Engineer: The target is an imm11 family protein from Corallococcus: MNAPYPMSPQWPDRRALYDFQSNTLSLLIISRRCRDVLESGHHANIEFLPVTLLDHRGKVASPSYFIANIQGAVDCMDLERSIFRPEPLKPSTFASCSRLVLRDDRIPEDVELFRLSNGPTTYILKQSLKERLEAAGIQGAAFIPEHEYNSALY

The starting design is this minibinder: HRSRRYSRYGDDGDGDDDDYDNYLIRPPPGDNDISYLEEYRRGDYEYIDFYNRDGRLVARAERRRRDQ

Backbone model:
Amino acid sequence: MNAPYPMSPQWPDRRALYDFQSNTLSLLIISRRCRDVLESGHHANIEFLPVTLLDHRGKVASPSYFIANIQGAVDCMDLERSIFRPEPLKPSTFASCSRLVLRDDRIPEDVELFRLSNGPTTYILKQSLKERLEAAGIQGAAFIPEHEYNSALY
Amino acid sequence: HRSRRYSRYGDDGDGDDDDYDNYLIRPPPGDNDISYLEEYRRGDYEYIDFYNRDGRLVARAERRRRDQ
Repeated sequence: MNAPYPMSPQWPDRRALYDFQSNTLSLLIISRRCRDVLESGHHANIEFLPVTLLDHRGKVASPSYFIANIQGAVDCMDLERSIFRPEPLKPSTFASCSRLVLRDDRIPEDVELFRLSNGPTTYILKQSLKERLEAAGIQGAAFIPEHEYNSALY
Repeated sequence: HRSRRYSRYGDDGDGDDDDYDNYLIRPPPGDNDISYLEEYRRGDYEYIDFYNRDGRLVARAERRRRDQ
């Protein structure tokens, strides 16, 4: 299965870096310009840790990336309408989720990007932020509508 | 005449329109350039080295630790 974003793990001749960097750690690793878009709207409660990306020779490929550490979580999962398997040792969180239904009345109106409290590596963004990211040409992430989400498919 | 109507032109496709308020972010699926990390401290700084699954250092972060 090929990635839809053709970033090579080796970077010998590729110069374009995607704004979102892939990883298996469930981190949001983003470019400076992506950060600027996140900061241009309502204050998401986000702390940014600067990250220097290195090329295959150990030289700096970019000094201008960040881990976006989203502070806090929103308790907005509809547990009656969602379909999920709870974590055995932490049943307030899900191990898998095949249908996600959110309760919009539990989402603060001024928050555009947040963690889901029942899935703390699950990041939710509002349509307005998605539109600003797309208008800025931000690349390297897929935005999946809530009703199309299935954790087994990714 | 409202400009929003033109932006909603696709609401008759597969049923998607601007009524979708919530999305999940998926970083690009890939071979996962960053796969594990090591944290260590030197003086007033905490360092995080990020490695791909071949053990190559691919990124580095640092933060000041004087918040006690």

Analyst: All structures here are modeled, and every verdict on binding is a prediction drawn from them, not a measurement.

Engineer: What does Y20L do to the binder?

Analyst: It scores about level with the starting design, which we keep. The tyrosine, in a binder loop, rests against target H147, whereas leucine only grazes target D104 and K126. The ring's contact appears dispensable.

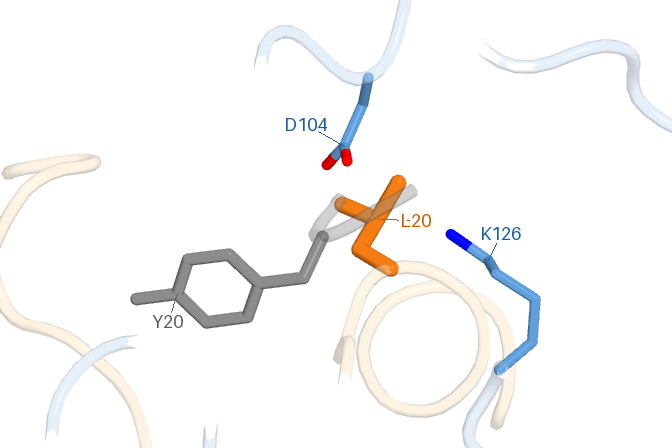
Y20L near target D104 and K126, with the old binder overlaid on the new pose, the old side chain gray, the new one orange and target residues blue. These views use one predicted model apiece and draw its polar contacts as dashes; the text goes by what most predictions agree on, which may be fewer bonds.

Engineer: And P28F?

Analyst: Predicted affinity increases greatly, making this the best design so far. In this binder loop, proline touches only target G140. Phenylalanine lies against target Y18, G140, A141 and A142, and forms a backbone hydrogen bond with G140. Nearby, binder D33 picks up target N23, while binder I34 trades that residue for target L25.

The likely benefit is twofold. A large ring can cover the exposed surface around small glycine and alanine residues and reach the tyrosine. Replacing proline also supplies a backbone NH, which can donate a hydrogen bond. This candidate cannot separate the two effects.

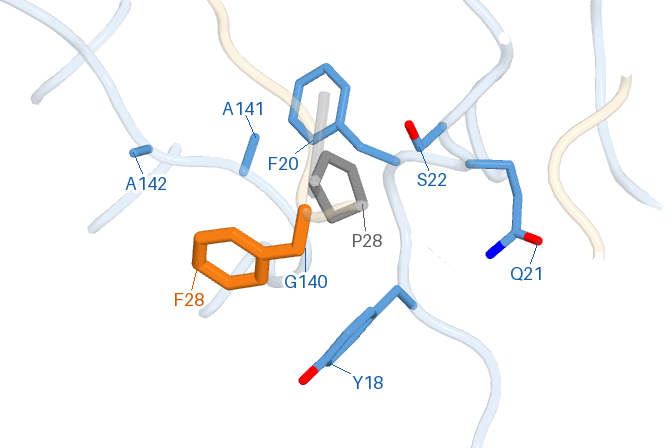
P28F with target Y18, G140, A141 and A142.

Engineer: With F28 in the binder, how does L24I fare?

Analyst: Predicted affinity is essentially unchanged, so leucine stays. On the binder's first strand, either side chain sits against target L100, T122, I124 and Y149, with a backbone hydrogen bond to target I144. This largely hydrophobic patch seems to accept both shapes. Binder I25 adds contacts with target L28 and Y123, and the backbone of binder F28 bonds to target S22, without evident benefit.

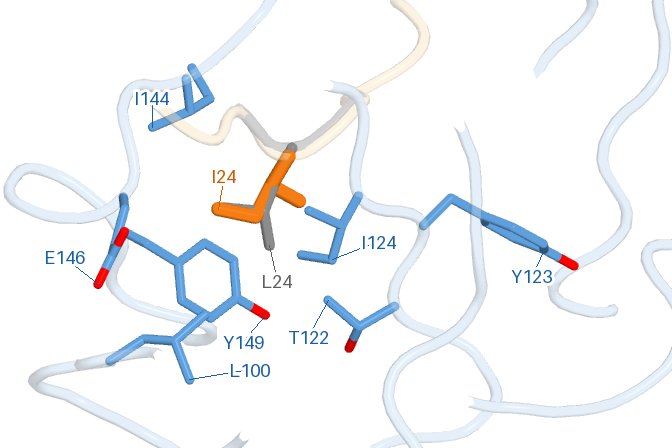
L24I among target L100, T122, I124, I144 and Y149.

Engineer: What about D33T?

Analyst: This candidate scores above the best design so far and replaces it. In this binder loop, aspartate and threonine both hydrogen-bond to target S22 and lie against target S22 and N23. The differences are elsewhere: the backbones of binder F28 and N32 gain hydrogen bonds to target S22 and Q21, respectively. Binder N22 also settles against target E146, while binder Y23 loses side-chain contact with target L125.

Threonine may keep the polar bond without the cost of partly burying a charge, and its branching may steady the loop. Both are inferences, since its own partners do not change.

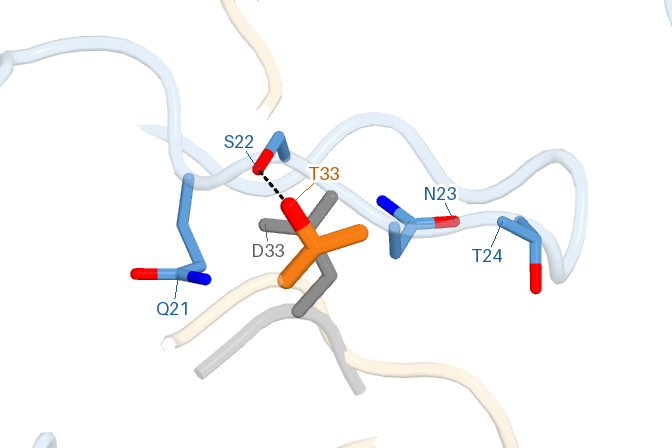
D33T beside target Q21, S22, N23 and T24.

Engineer: Now the binder carries P28F/D33T. What happens with S35V?

Analyst: It scores much the same, and serine is retained. Valine generally suits a strand, but at this position on the binder's second strand, both residues merely brush target T24 and L25. The extra hydrophobic surface seems to have little to bury against.

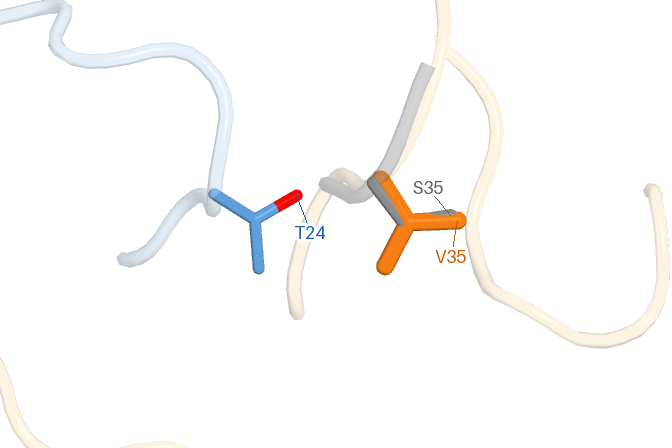
S35V next to target T24.

Engineer: How does R26F compare?

Analyst: There is no appreciable change in predicted affinity, so arginine remains. Both residues on the binder's first strand make a backbone hydrogen bond with target A142 and touch target I144. Phenylalanine also reaches target Y149 and Y154. Those aromatic contacts look attractive, and the model's contact pattern does not explain why they bring no gain.

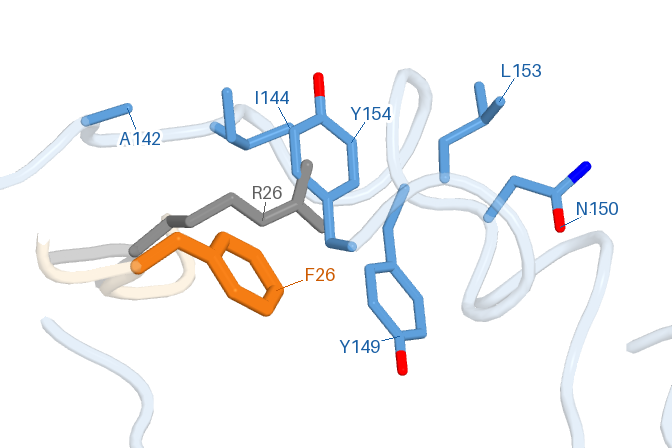
R26F with target A142, I144, Y149 and Y154.

Engineer: What comes of F50M?

Analyst: The candidate ties with the best design so far, and we keep phenylalanine. On the binder's third strand, the ring only skims target L25, L27 and I67. Flexible methionine finds target V51, while binder I34 loses touch with target L25. One hydrophobic contact may simply offset the other.

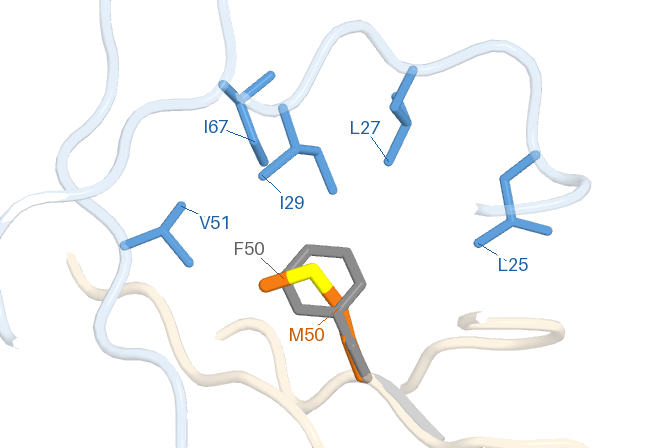
F50M near target L25, L27, V51 and I67.

Engineer: And P29V?

Analyst: Predicted affinity holds steady, so the substitution is not carried forward. Proline and valine in this binder loop each make only glancing contact with target S22. Removing a proline is apparently not helpful in itself when the replacement finds no new partner.

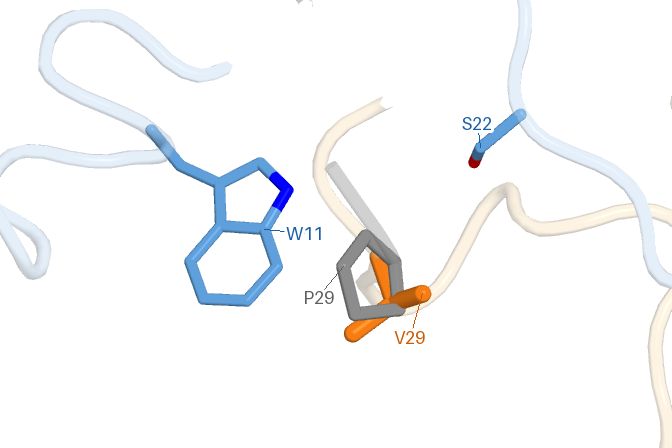
P29V with target W11 and S22.

Engineer: What does D21L give?

Analyst: It scores neither above nor below the best design so far to any real degree, and aspartate stays. This binder loop residue sits close to target D104, another negative charge. Leucine removes that pairing and preserves the backbone hydrogen bond with target Q127. Meanwhile, binder R26 leaves target I144 and bonds to the backbone of target L153. The repulsion may be mild, or other changes may cancel its relief.

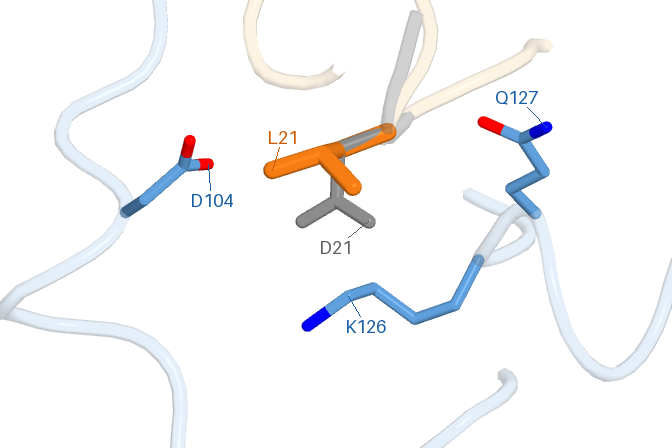
D21L near target D104, K126 and Q127.

Engineer: How about R56K?

Analyst: The two versions score alike, so we stay with arginine. Both long, positive side chains reach from a binder loop to target H56, and lysine adds a hydrogen bond to that residue's backbone. Such a bond may be worth little if it must compete with water.

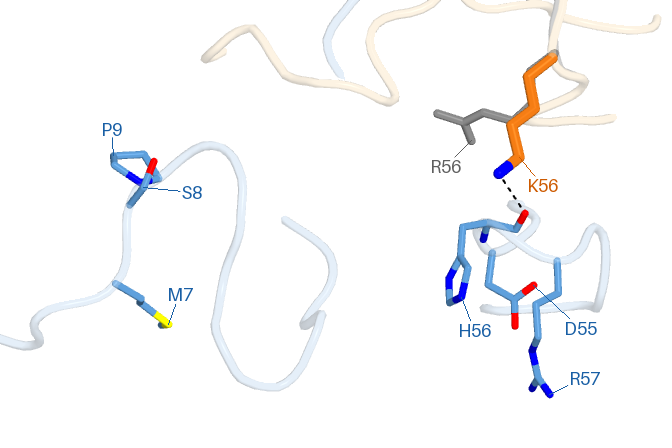
R56K alongside target D55, H56 and R57.

Engineer: Returning to binder position 35, what does S35A do?

Analyst: It leaves predicted affinity about where it is and is not adopted. Where serine only skirts target T24 and L25, the alanine version shows a backbone hydrogen bond to T24. With serine, valine and alanine all comparable, neither the hydroxyl nor modest changes in size seem important here.

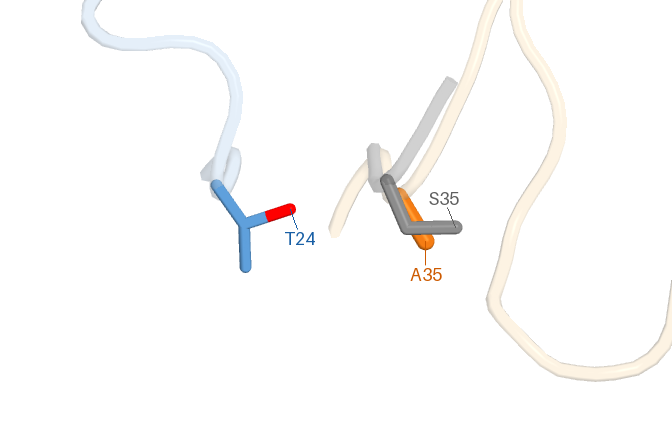
S35A next to target T24.

Engineer: What is the result for A61W?

Analyst: It scores on a par with the best design so far, which keeps its alanine. On the binder's fourth strand, alanine touches target L49, and tryptophan extends to target V51 as well. There is evidently room for a large ring, which suggests an open surface rather than a pocket that needs filling.

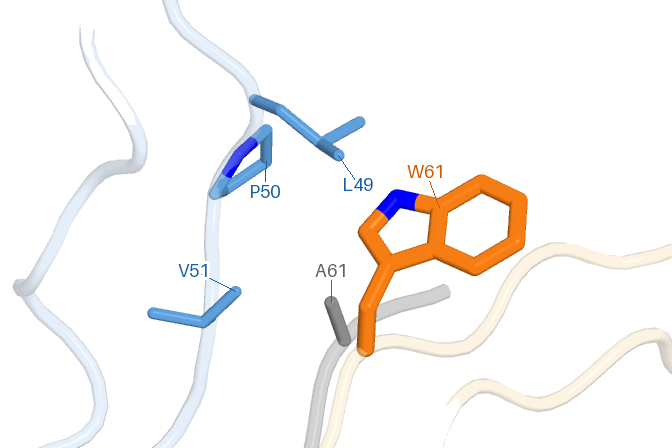
A61W against target L49, P50 and V51.

Engineer: And N32Q?

Analyst: Predicted affinity hardly moves, and asparagine is kept. In this binder loop, asparagine hydrogen-bonds to target Q21 through both backbone and side chain. The longer glutamine retains only the backbone bond, so the side-chain bond probably contributes little.

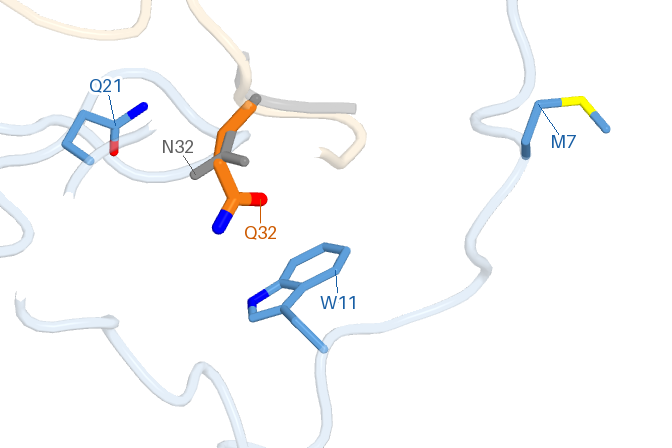
N32Q with target M7, W11 and Q21.

Engineer: Does Y36F make a difference?

Analyst: Not appreciably to predicted affinity, so tyrosine stays. Either ring on the binder's second strand has only marginal contact with target L25. The hydroxyl makes no hydrogen bond to the target, which fits its removal being harmless.

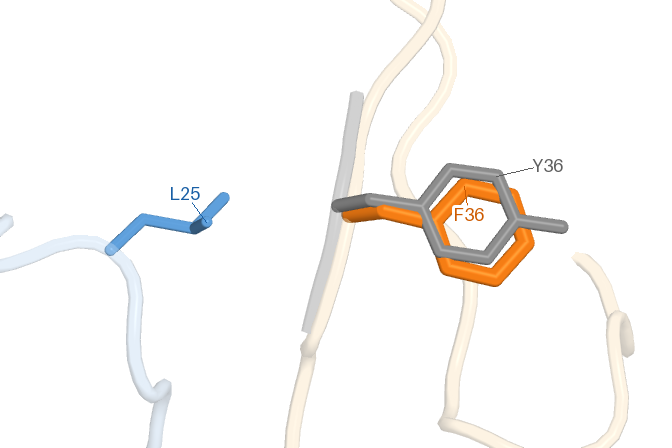
Y36F near target L25.

Engineer: What happens with R60E?

Analyst: The candidate scores about evenly with the best design so far and is set aside. Both residues on the binder's fourth strand share a backbone hydrogen bond with target T52 and lean on target L54. Neither interaction needs a particular charge, which plausibly explains why reversing it is tolerated.

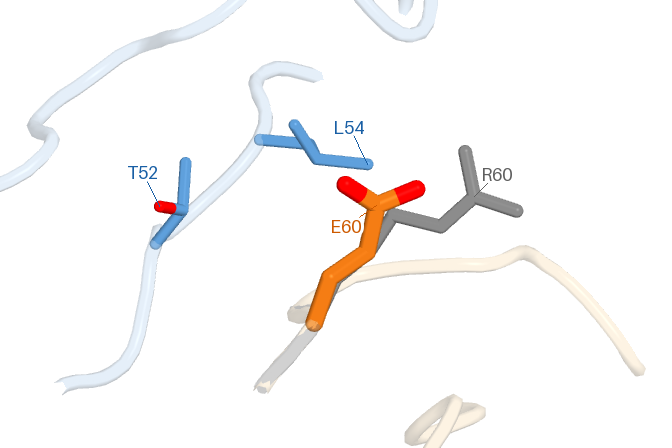
R60E beside target T52 and L54.

Engineer: And R63P?

Analyst: Predicted affinity stays roughly constant, and arginine is retained. Arginine on the binder's fourth strand lies against target L49, while proline has no stable contact with the target. Its neighbors appear to compensate: binder R64 takes over at target L49, and binder E62 meets target P50 and forms a backbone hydrogen bond with it.

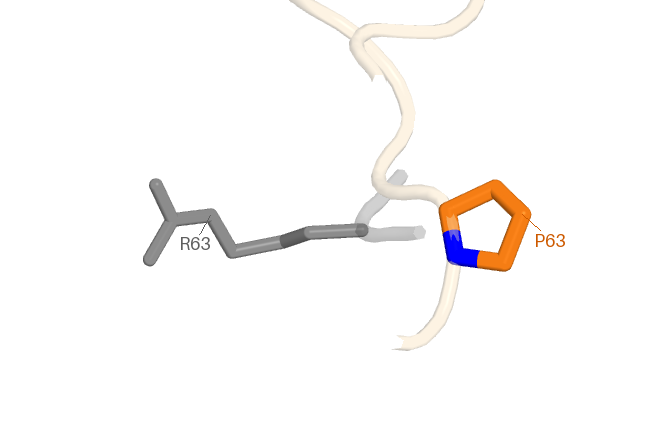
R63P with the old binder overlaid on the new pose and no target residue close enough to be drawn.

Engineer: Which design comes out best overall?

Analyst: The one carrying P28F/D33T, which scores far above the starting design and has a confidently predicted interface. Its sequence is: HRSRRYSRYGDDGDGDDDDYDNYLIRPFPGDNTISYLEEYRRGDYEYIDFYNRDGRLVARAERRRRDQ

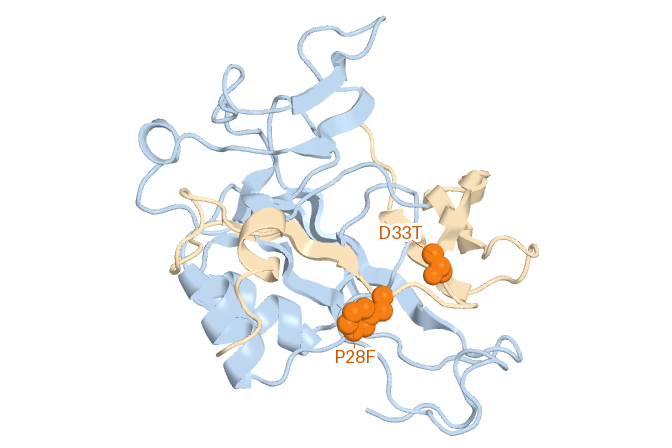
The whole final complex, with the target pale blue, the binder pale orange and the side chains that differ from the start as orange spheres.

Engineer: So what does this target want from a binder?

Analyst: The predictions favor backbone pairing supported by well-placed side chains. Binder residues 21 to 26 hydrogen-bond with the backbone of target L125, Q127, A142, I144 and E146. Within that stretch, polar N22 bonds to target D104, K126 and E146, aromatic Y23 lies over target K130, F143 and P145, and hydrophobic I25 meets target F20, L125 and F143. Those binder residues are never varied, so their importance is inferred from structure. Binder position 24 takes leucine or isoleucine. Further backbone pairing joins binder I34 to target S22 and T24, and binder V58 and R60 to target L54 and T52.

The clearest predicted preferences are in the binder loop following the first strand. Position 28 favors phenylalanine, a large ring with a free backbone NH, against target Y18 and G140 to A142. Position 33 favors small, neutral, polar threonine beside target S22 and N23.

No candidate scores clearly below the design it comes from, so the evidence on what to avoid is limited to proline at binder position 28 and aspartate at 33. Beyond that, the predictions give no reason to add bulk at binder positions 26 or 61, or to remove or reverse the charges at 21 or 60. An extra contact does not by itself mean higher predicted affinity.